Designing an antibody Fv against a Eubacteriales zinc-finger domain-containing protein

The target, a zinc-finger domain-containing protein from Eubacteriales, has this sequence: MDSNCRTCMFSKIEKEQLQKNIEEYIDCLSPEERTGERLYKERLELCLECSNFFNGLCRICGCFVSARAAKIRSYCPGIPKRW

The starting antibody Fv is: VH: EVQLVESGGGLVQPGGSLRLSCAASGFTLTFRKMHWVRQAPGKGLEWVAYILASEGETSYADSVKGRFTISADTSKNTAYLQMNSLRAEDTAVYYCARRKVEYDREEGTWILTPFAYWGQGTLVTVSS VL: DIQMTQSPSSLSASVGDRVTITCRASQSINDNLAWYQQKPGKAPKLLIYSASKLASGVPSRFSGSRSGTDFTLTISSLQPEDFATYYCQQSYSTPWTFGQGTKVEIK

The site is mostly helical. A stretch from target Glu37 to Glu49 mixes charged and hydrophobic side chains, while loops contribute Ser51, Pro80 and Arg82. The starting binder meets it through the three heavy-chain CDR loops.

Numbering is sequential along each chain, and binder residues belong to the heavy chain unless marked light-chain. Every structure and outcome here is a computed prediction, and nothing has been measured in an assay. Each variant is built on the best design so far, the incumbent, and compared with it.

1. What does heavy-chain W110Y do to binding? It enhances predicted binding, and this variant becomes the incumbent. In CDR-H3, Trp110 rests against target Tyr40, Lys41 and Leu44. Tyrosine keeps that packing and also reaches target Glu37 with a hydrogen bond. A ring tipped with a hydroxyl seems to suit a hydrophobic patch with an acidic edge.

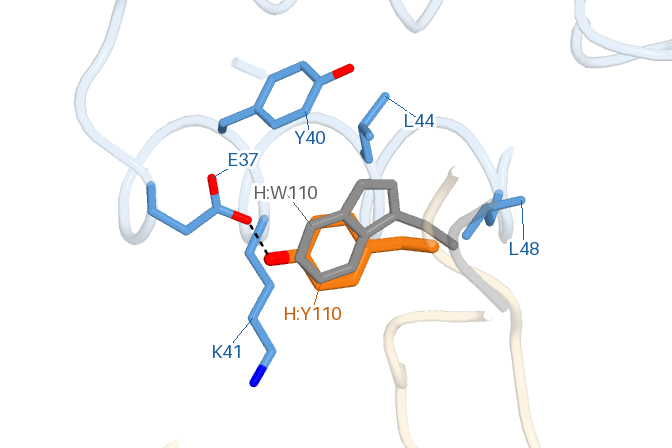
Heavy-chain W110Y, with the old side chain gray and the new one orange, beside target Glu37, Tyr40, Lys41 and Leu44 in blue. Each close-up shows one of several predicted models, with close polar atoms joined by dashes; the discussion ignores those that don't recur across predictions.

2. Does heavy-chain L112F make the binder stick better? No, predicted binding is far worse. Leu112 in CDR-H3 lies against target Leu48 and Glu49. A rigid ring may fit poorly there, but the variant cannot be placed reliably on the target, so its contacts are unknown.

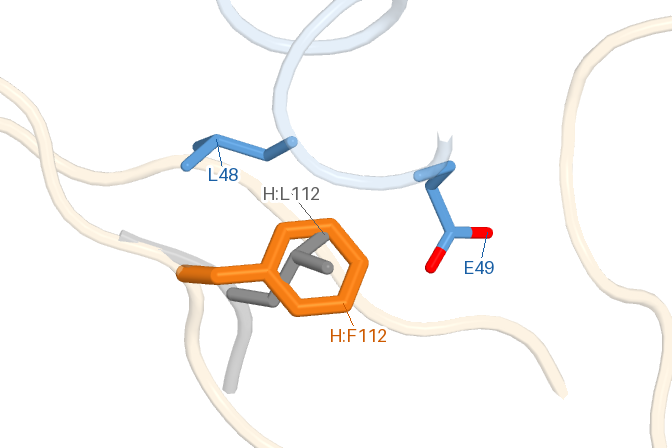
Heavy-chain L112F, with target Leu48 and Glu49.

3. How do heavy-chain T109G, Y110K and L112W affect recognition? Modelled recognition suffers. The binder shifts, and the Gly109 backbone hydrogen-bonds to target Glu23, but neither Lys110 nor Trp112 finds a lasting partner. Losing the packing of both Tyr110 and Leu112 probably outweighs the gains.

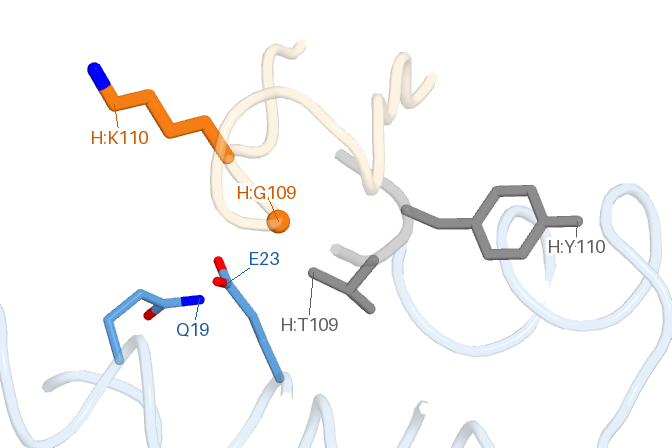
Heavy-chain Y110K and T109G near target Gln19 and Glu23, with the old binder laid onto the new pose.

4. Would a variant with heavy-chain F31T, T109Q and I111V beat the incumbent? It is predicted to fall far short. Phe31 in CDR-H1 sits against target Pro80 and Arg82, whereas threonine meets target Leu46 instead. Binder positions 109 and 111 stay peripheral, so suspicion falls on the missing ring, although this variant cannot isolate it.

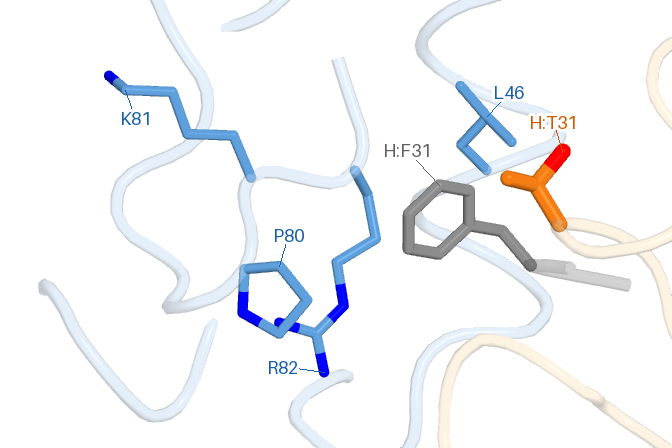
Heavy-chain F31T, with target Leu46, Pro80 and Arg82.

5. Is the version with heavy-chain R32E, L52A and E57S a better binder? No, it is computed to be much poorer. Arg32 in CDR-H1 forms a salt bridge with target Glu45, which glutamate cannot make and would probably repel. The two CDR-H2 mutations remove only glancing contacts. The binder shifts, and Phe31 leaves target Pro80 and Arg82.

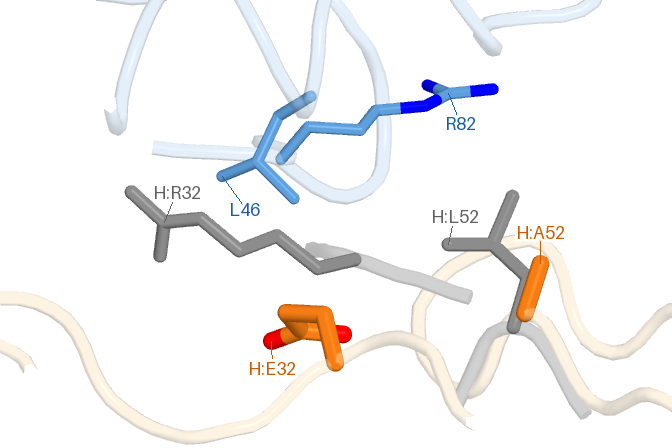
Heavy-chain R32E and L52A near target Leu46 and Arg82, with the old binder laid onto the new pose.

6. What does heavy-chain F31L do on its own? It severely impairs predicted binding. Like threonine, leucine trades target Pro80 and Arg82 for Leu46, and hydrogen bonds to target Gln19 and the Ser51 backbone disappear elsewhere. Hydrophobicity alone appears insufficient, perhaps because a flat ring lies better against proline and arginine.

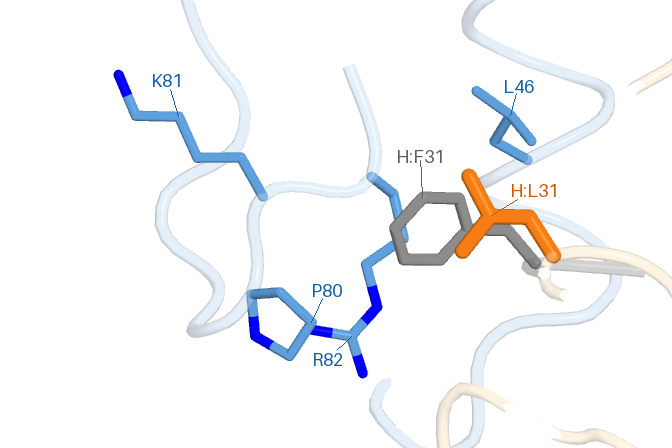
Heavy-chain F31L, with target Leu46, Pro80 and Arg82.

7. Do heavy-chain K33R and E55D, with light-chain T94Y, tighten the grip? Yes, predicted binding improves, and all three join the incumbent. Arg33 in CDR-H1 keeps lysine's contacts with target Glu49, adding a salt bridge and a hydrogen bond to its backbone. The shorter Asp55 in CDR-H2 retains polar links to target Ser51 and Arg82 but loses packing, while light-chain position 94 has no consistent partner before or after. Arginine's broad guanidinium group is a plausible, unproven source of the gain.

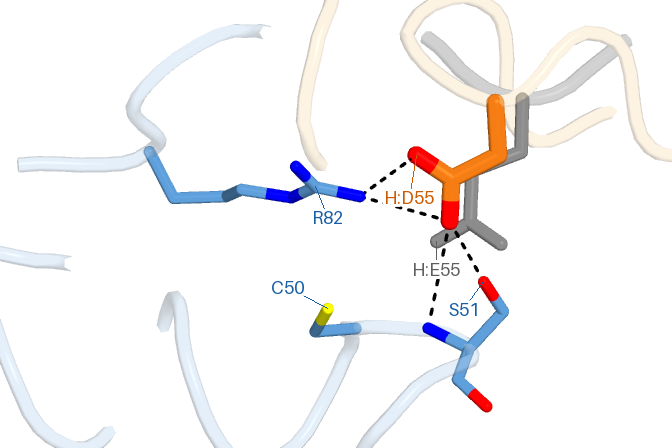
Heavy-chain E55D, with target Cys50, Ser51 and Arg82.

8. What happens to recognition with heavy-chain F31Y, R99P and E107L? It is predicted to suffer badly. Binder position 31 again moves from target Arg82 to Leu46, and Arg98 loses its salt bridge to target Glu45. Leu107 preserves a backbone hydrogen bond to target Gln19. The added hydroxyl may fit poorly, or proline may distort CDR-H3.

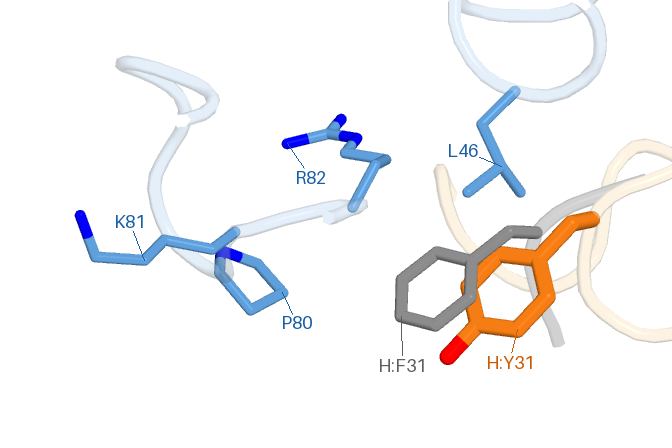
Heavy-chain F31Y, with target Leu46, Pro80 and Arg82.

9. If built, would a variant with heavy-chain R32F and R98V and light-chain Q27E come out ahead? It is expected to trail by a wide margin. Both arginines give up salt bridges to target Glu45, and Phe32's packing against target Glu45, Leu46 and Glu49 apparently cannot compensate. Val98 and light-chain Glu27 make no stable contact.

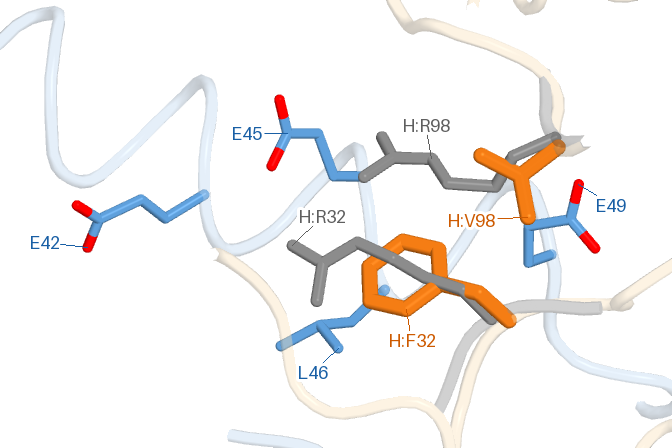
Heavy-chain R32F and R98V, with target Glu45, Leu46 and Glu49.

10. Is the heavy-chain G108K version better than the incumbent? No, they are predicted to be on par, and the incumbent stays. Gly108 in CDR-H3 grazes target Gln19 and Glu23. Lysine leans on that glutamate without forming a salt bridge, which seems to add little.

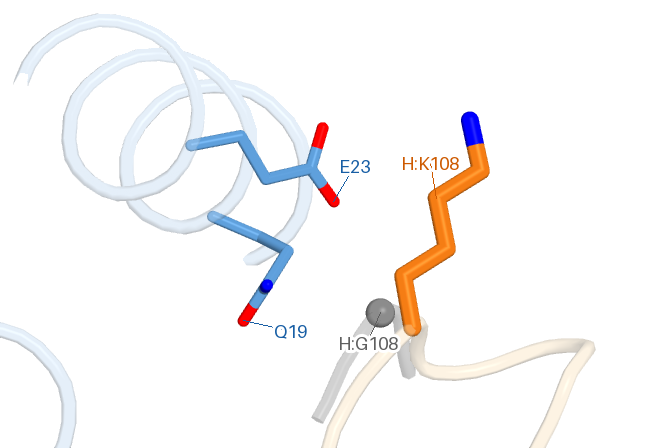
Heavy-chain G108K, with target Gln19 and Glu23.

11. What do heavy-chain F31L, R33T and Y110W do together? They sharply weaken predicted binding. The replaced residues engage target Arg82, Glu49 and the patch around Glu37, respectively. No dependable binding arrangement emerges to explain the result, though F31L is already damaging alone.

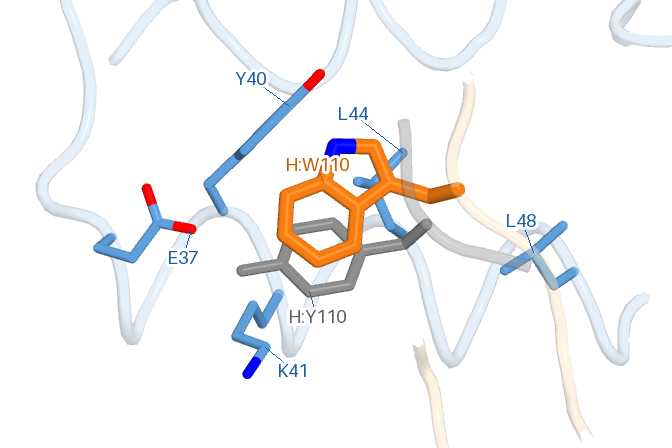
Heavy-chain Y110W, with target Glu37, Tyr40, Lys41 and Leu44.

12. Do heavy-chain R98K and V101D, with light-chain Y92D, help the binder stick? No, computed binding stays roughly where it is, and none is kept. Lys98 preserves the salt bridge to target Glu45. In CDR-H3, Asp101 keeps valine's packing and pairs with target Lys41, but its charge also sits near target Glu45, so attraction and repulsion may cancel. Light-chain position 92 loses only a faint contact.

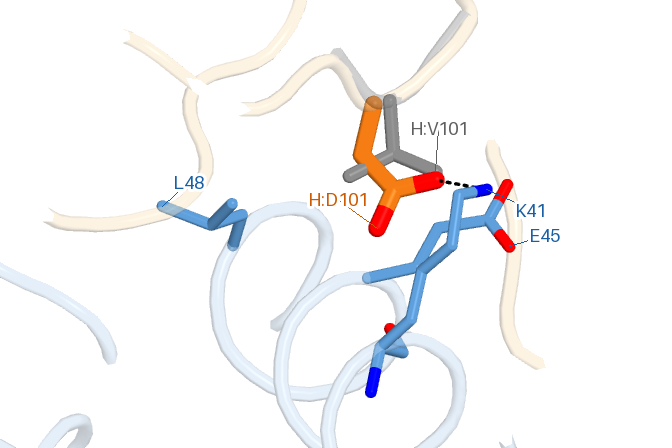
Heavy-chain V101D, with target Lys41, Glu45 and Leu48.

13. How does recognition respond to heavy-chain G108R, T109L and L112V? It falls steeply in the prediction. Arg108 gains a salt bridge to target Glu23, and Leu109 remains marginal. However, the shorter Val112 holds target Leu48 without reaching Glu49. That lost reach may matter, although the mutations cannot be separated here.

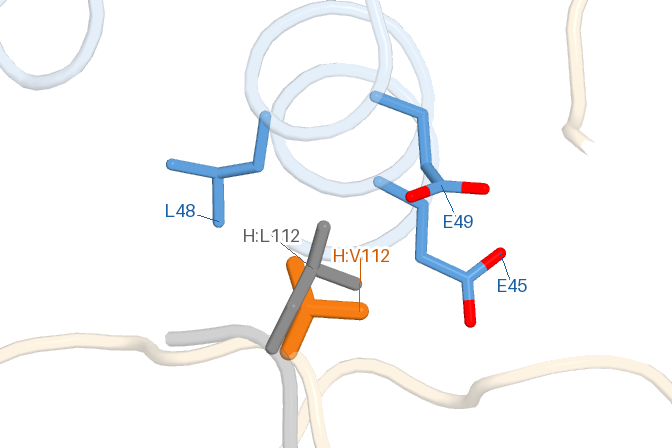
Heavy-chain L112V, with target Glu45, Leu48 and Glu49.

14. Would heavy-chain R99Q, G108W and I111P outdo the incumbent? Probably not, as modelled binding is weaker. All three CDR-H3 positions start with only light contact. Gln99 now hydrogen-bonds to target Glu49, Trp108 rests on target Gln19, and Pro111 disengages. The binder also shifts, breaking Arg32's salt bridge to target Glu45, which may cost more than the additions bring.

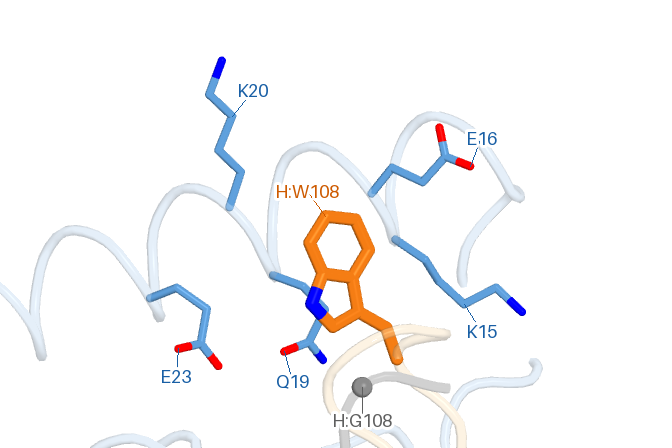
Heavy-chain G108W near target Gln19 and Glu23, with the old binder laid onto the new pose.

15. Do heavy-chain R33T, E107R and Y110W make a better binder? No, the prediction is a far poorer one. Thr33 still hydrogen-bonds to target Glu49 but cannot pair with its charge. Arg107 loses the backbone bond to target Gln19, and Trp110 lets go of target Glu37 and Lys41. Each loss could contribute.

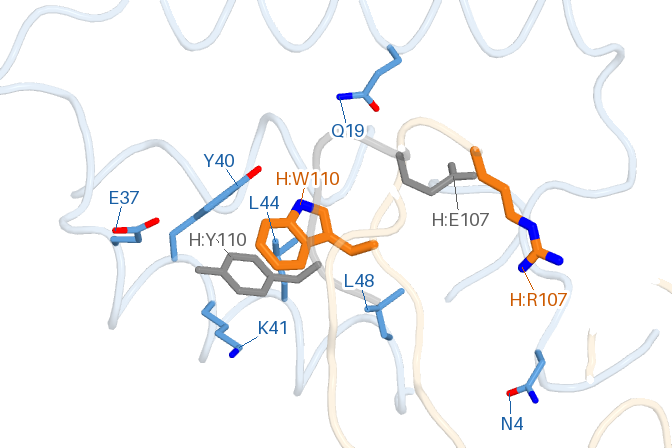
Heavy-chain Y110W and E107R, with target Gln19, Glu37, Tyr40, Lys41 and Leu44.

16. What do heavy-chain R32Y, E57D and E102G do to binding? They enhance it in the prediction, giving a new incumbent. Tyr32 replaces the salt bridge to target Glu45 with a hydrogen bond and extends its packing to target Leu46. Asp57 and Gly102 have no regular partners. Elsewhere, Arg99 pairs with target Glu49 and the Val101 backbone bonds to target Glu45. Tyrosine's mix of ring and hydroxyl may help, as may a more flexible CDR-H3.

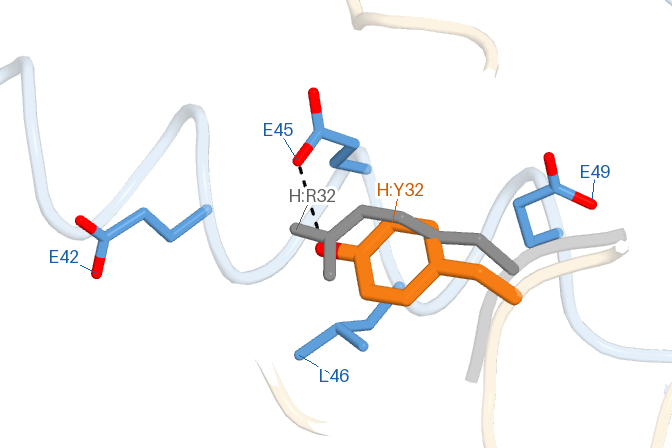
Heavy-chain R32Y, with target Glu45, Leu46 and Glu49.

17. Does heavy-chain L112Y improve the hold? No, it makes predicted binding much worse. Tyrosine keeps target Leu48 but loses Glu49, the binder shifts, and Tyr110 parts from target Glu37 and Tyr40. Together with the phenylalanine result, this suggests that the space suits leucine better than a ring.

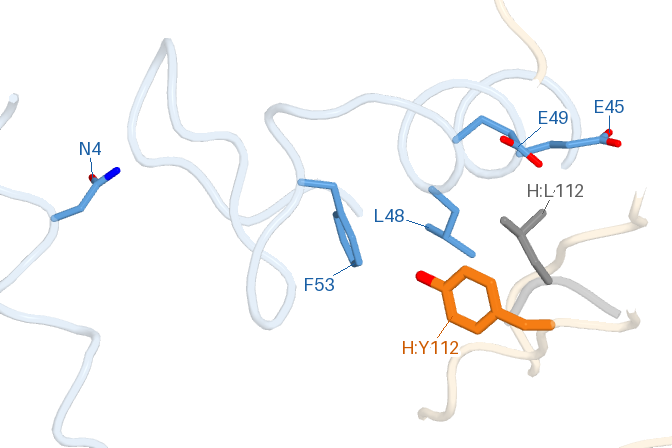
Heavy-chain L112Y, with target Glu45, Leu48, Glu49 and Phe53.

18. How do heavy-chain L52H, K100G and Y110W change recognition? Predicted recognition declines. His52 gains a hydrogen bond to the backbone of target Glu49, and binder position 100 stays peripheral. But Trp110 loses target Glu37 and Lys41, while Tyr32, Arg99 and Val101 lose polar links to target Glu45 and Glu49. Those losses probably dominate.

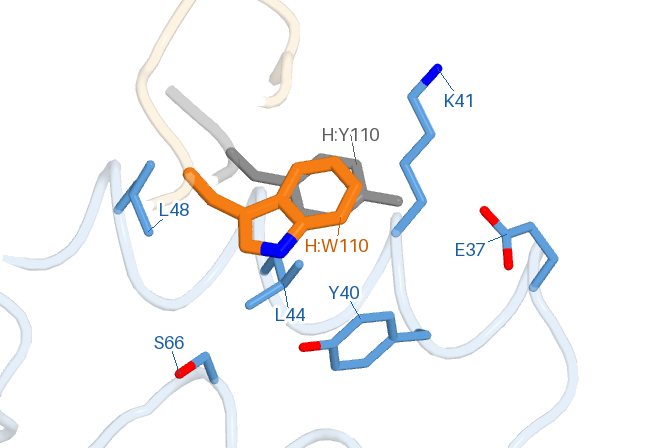
Heavy-chain Y110W, with target Glu37, Tyr40, Lys41 and Leu44.

The best design overall is variant 16, carrying heavy-chain R32Y, K33R, E55D, E57D, E102G and W110Y, plus light-chain T94Y. It is predicted to bind far better than the starting design, with moderate confidence in the modelled interface.

Its sequence is: VH: EVQLVESGGGLVQPGGSLRLSCAASGFTLTFYRMHWVRQAPGKGLEWVAYILASDGDTSYADSVKGRFTISADTSKNTAYLQMNSLRAEDTAVYYCARRKVGYDREEGTYILTPFAYWGQGTLVTVSS VL: DIQMTQSPSSLSASVGDRVTITCRASQSINDNLAWYQQKPGKAPKLLIYSASKLASGVPSRFSGSRSGTDFTLTISSLQPEDFATYYCQQSYSYPWTFGQGTKVEIK

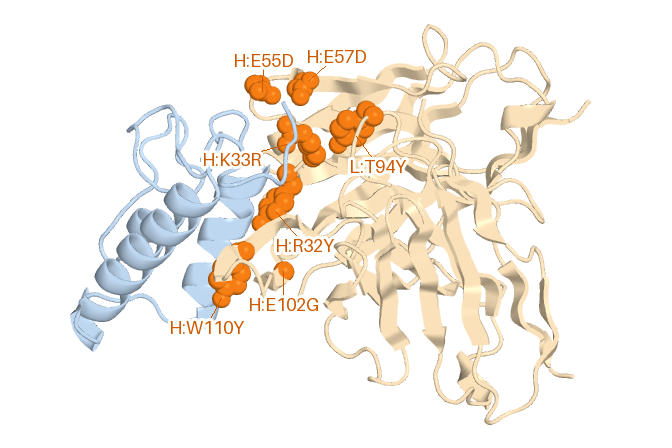
The whole final complex, with the target pale blue, the binder pale orange and side chains that differ from the start as orange spheres.

So what does this target want? The predictions favor positive charges and hydrogen-bond donors facing its glutamates. Binder Tyr32 and Arg98 serve target Glu45, while binder Arg33 and Arg99 serve target Glu49. In the final model, that second pair and light-chain Tyr94 also reach target Asp2. Lysine appears acceptable at binder position 98, and Asp55 supplies a hydrogen bond to target Ser51.

The predictions also favor particular shapes: phenylalanine at binder position 31 against target Pro80 and Arg82, tyrosine at 110 spanning target Glu37, Tyr40, Lys41 and Leu44, and leucine at 112 against target Leu48 and Glu49. They disfavor replacing Phe31, putting a ring at 112, and stripping target Glu45 of its polar partners. New contacts from binder position 108 bring no predicted gain in the variants tried, so preserving the central fit appears to matter more than extending the edge.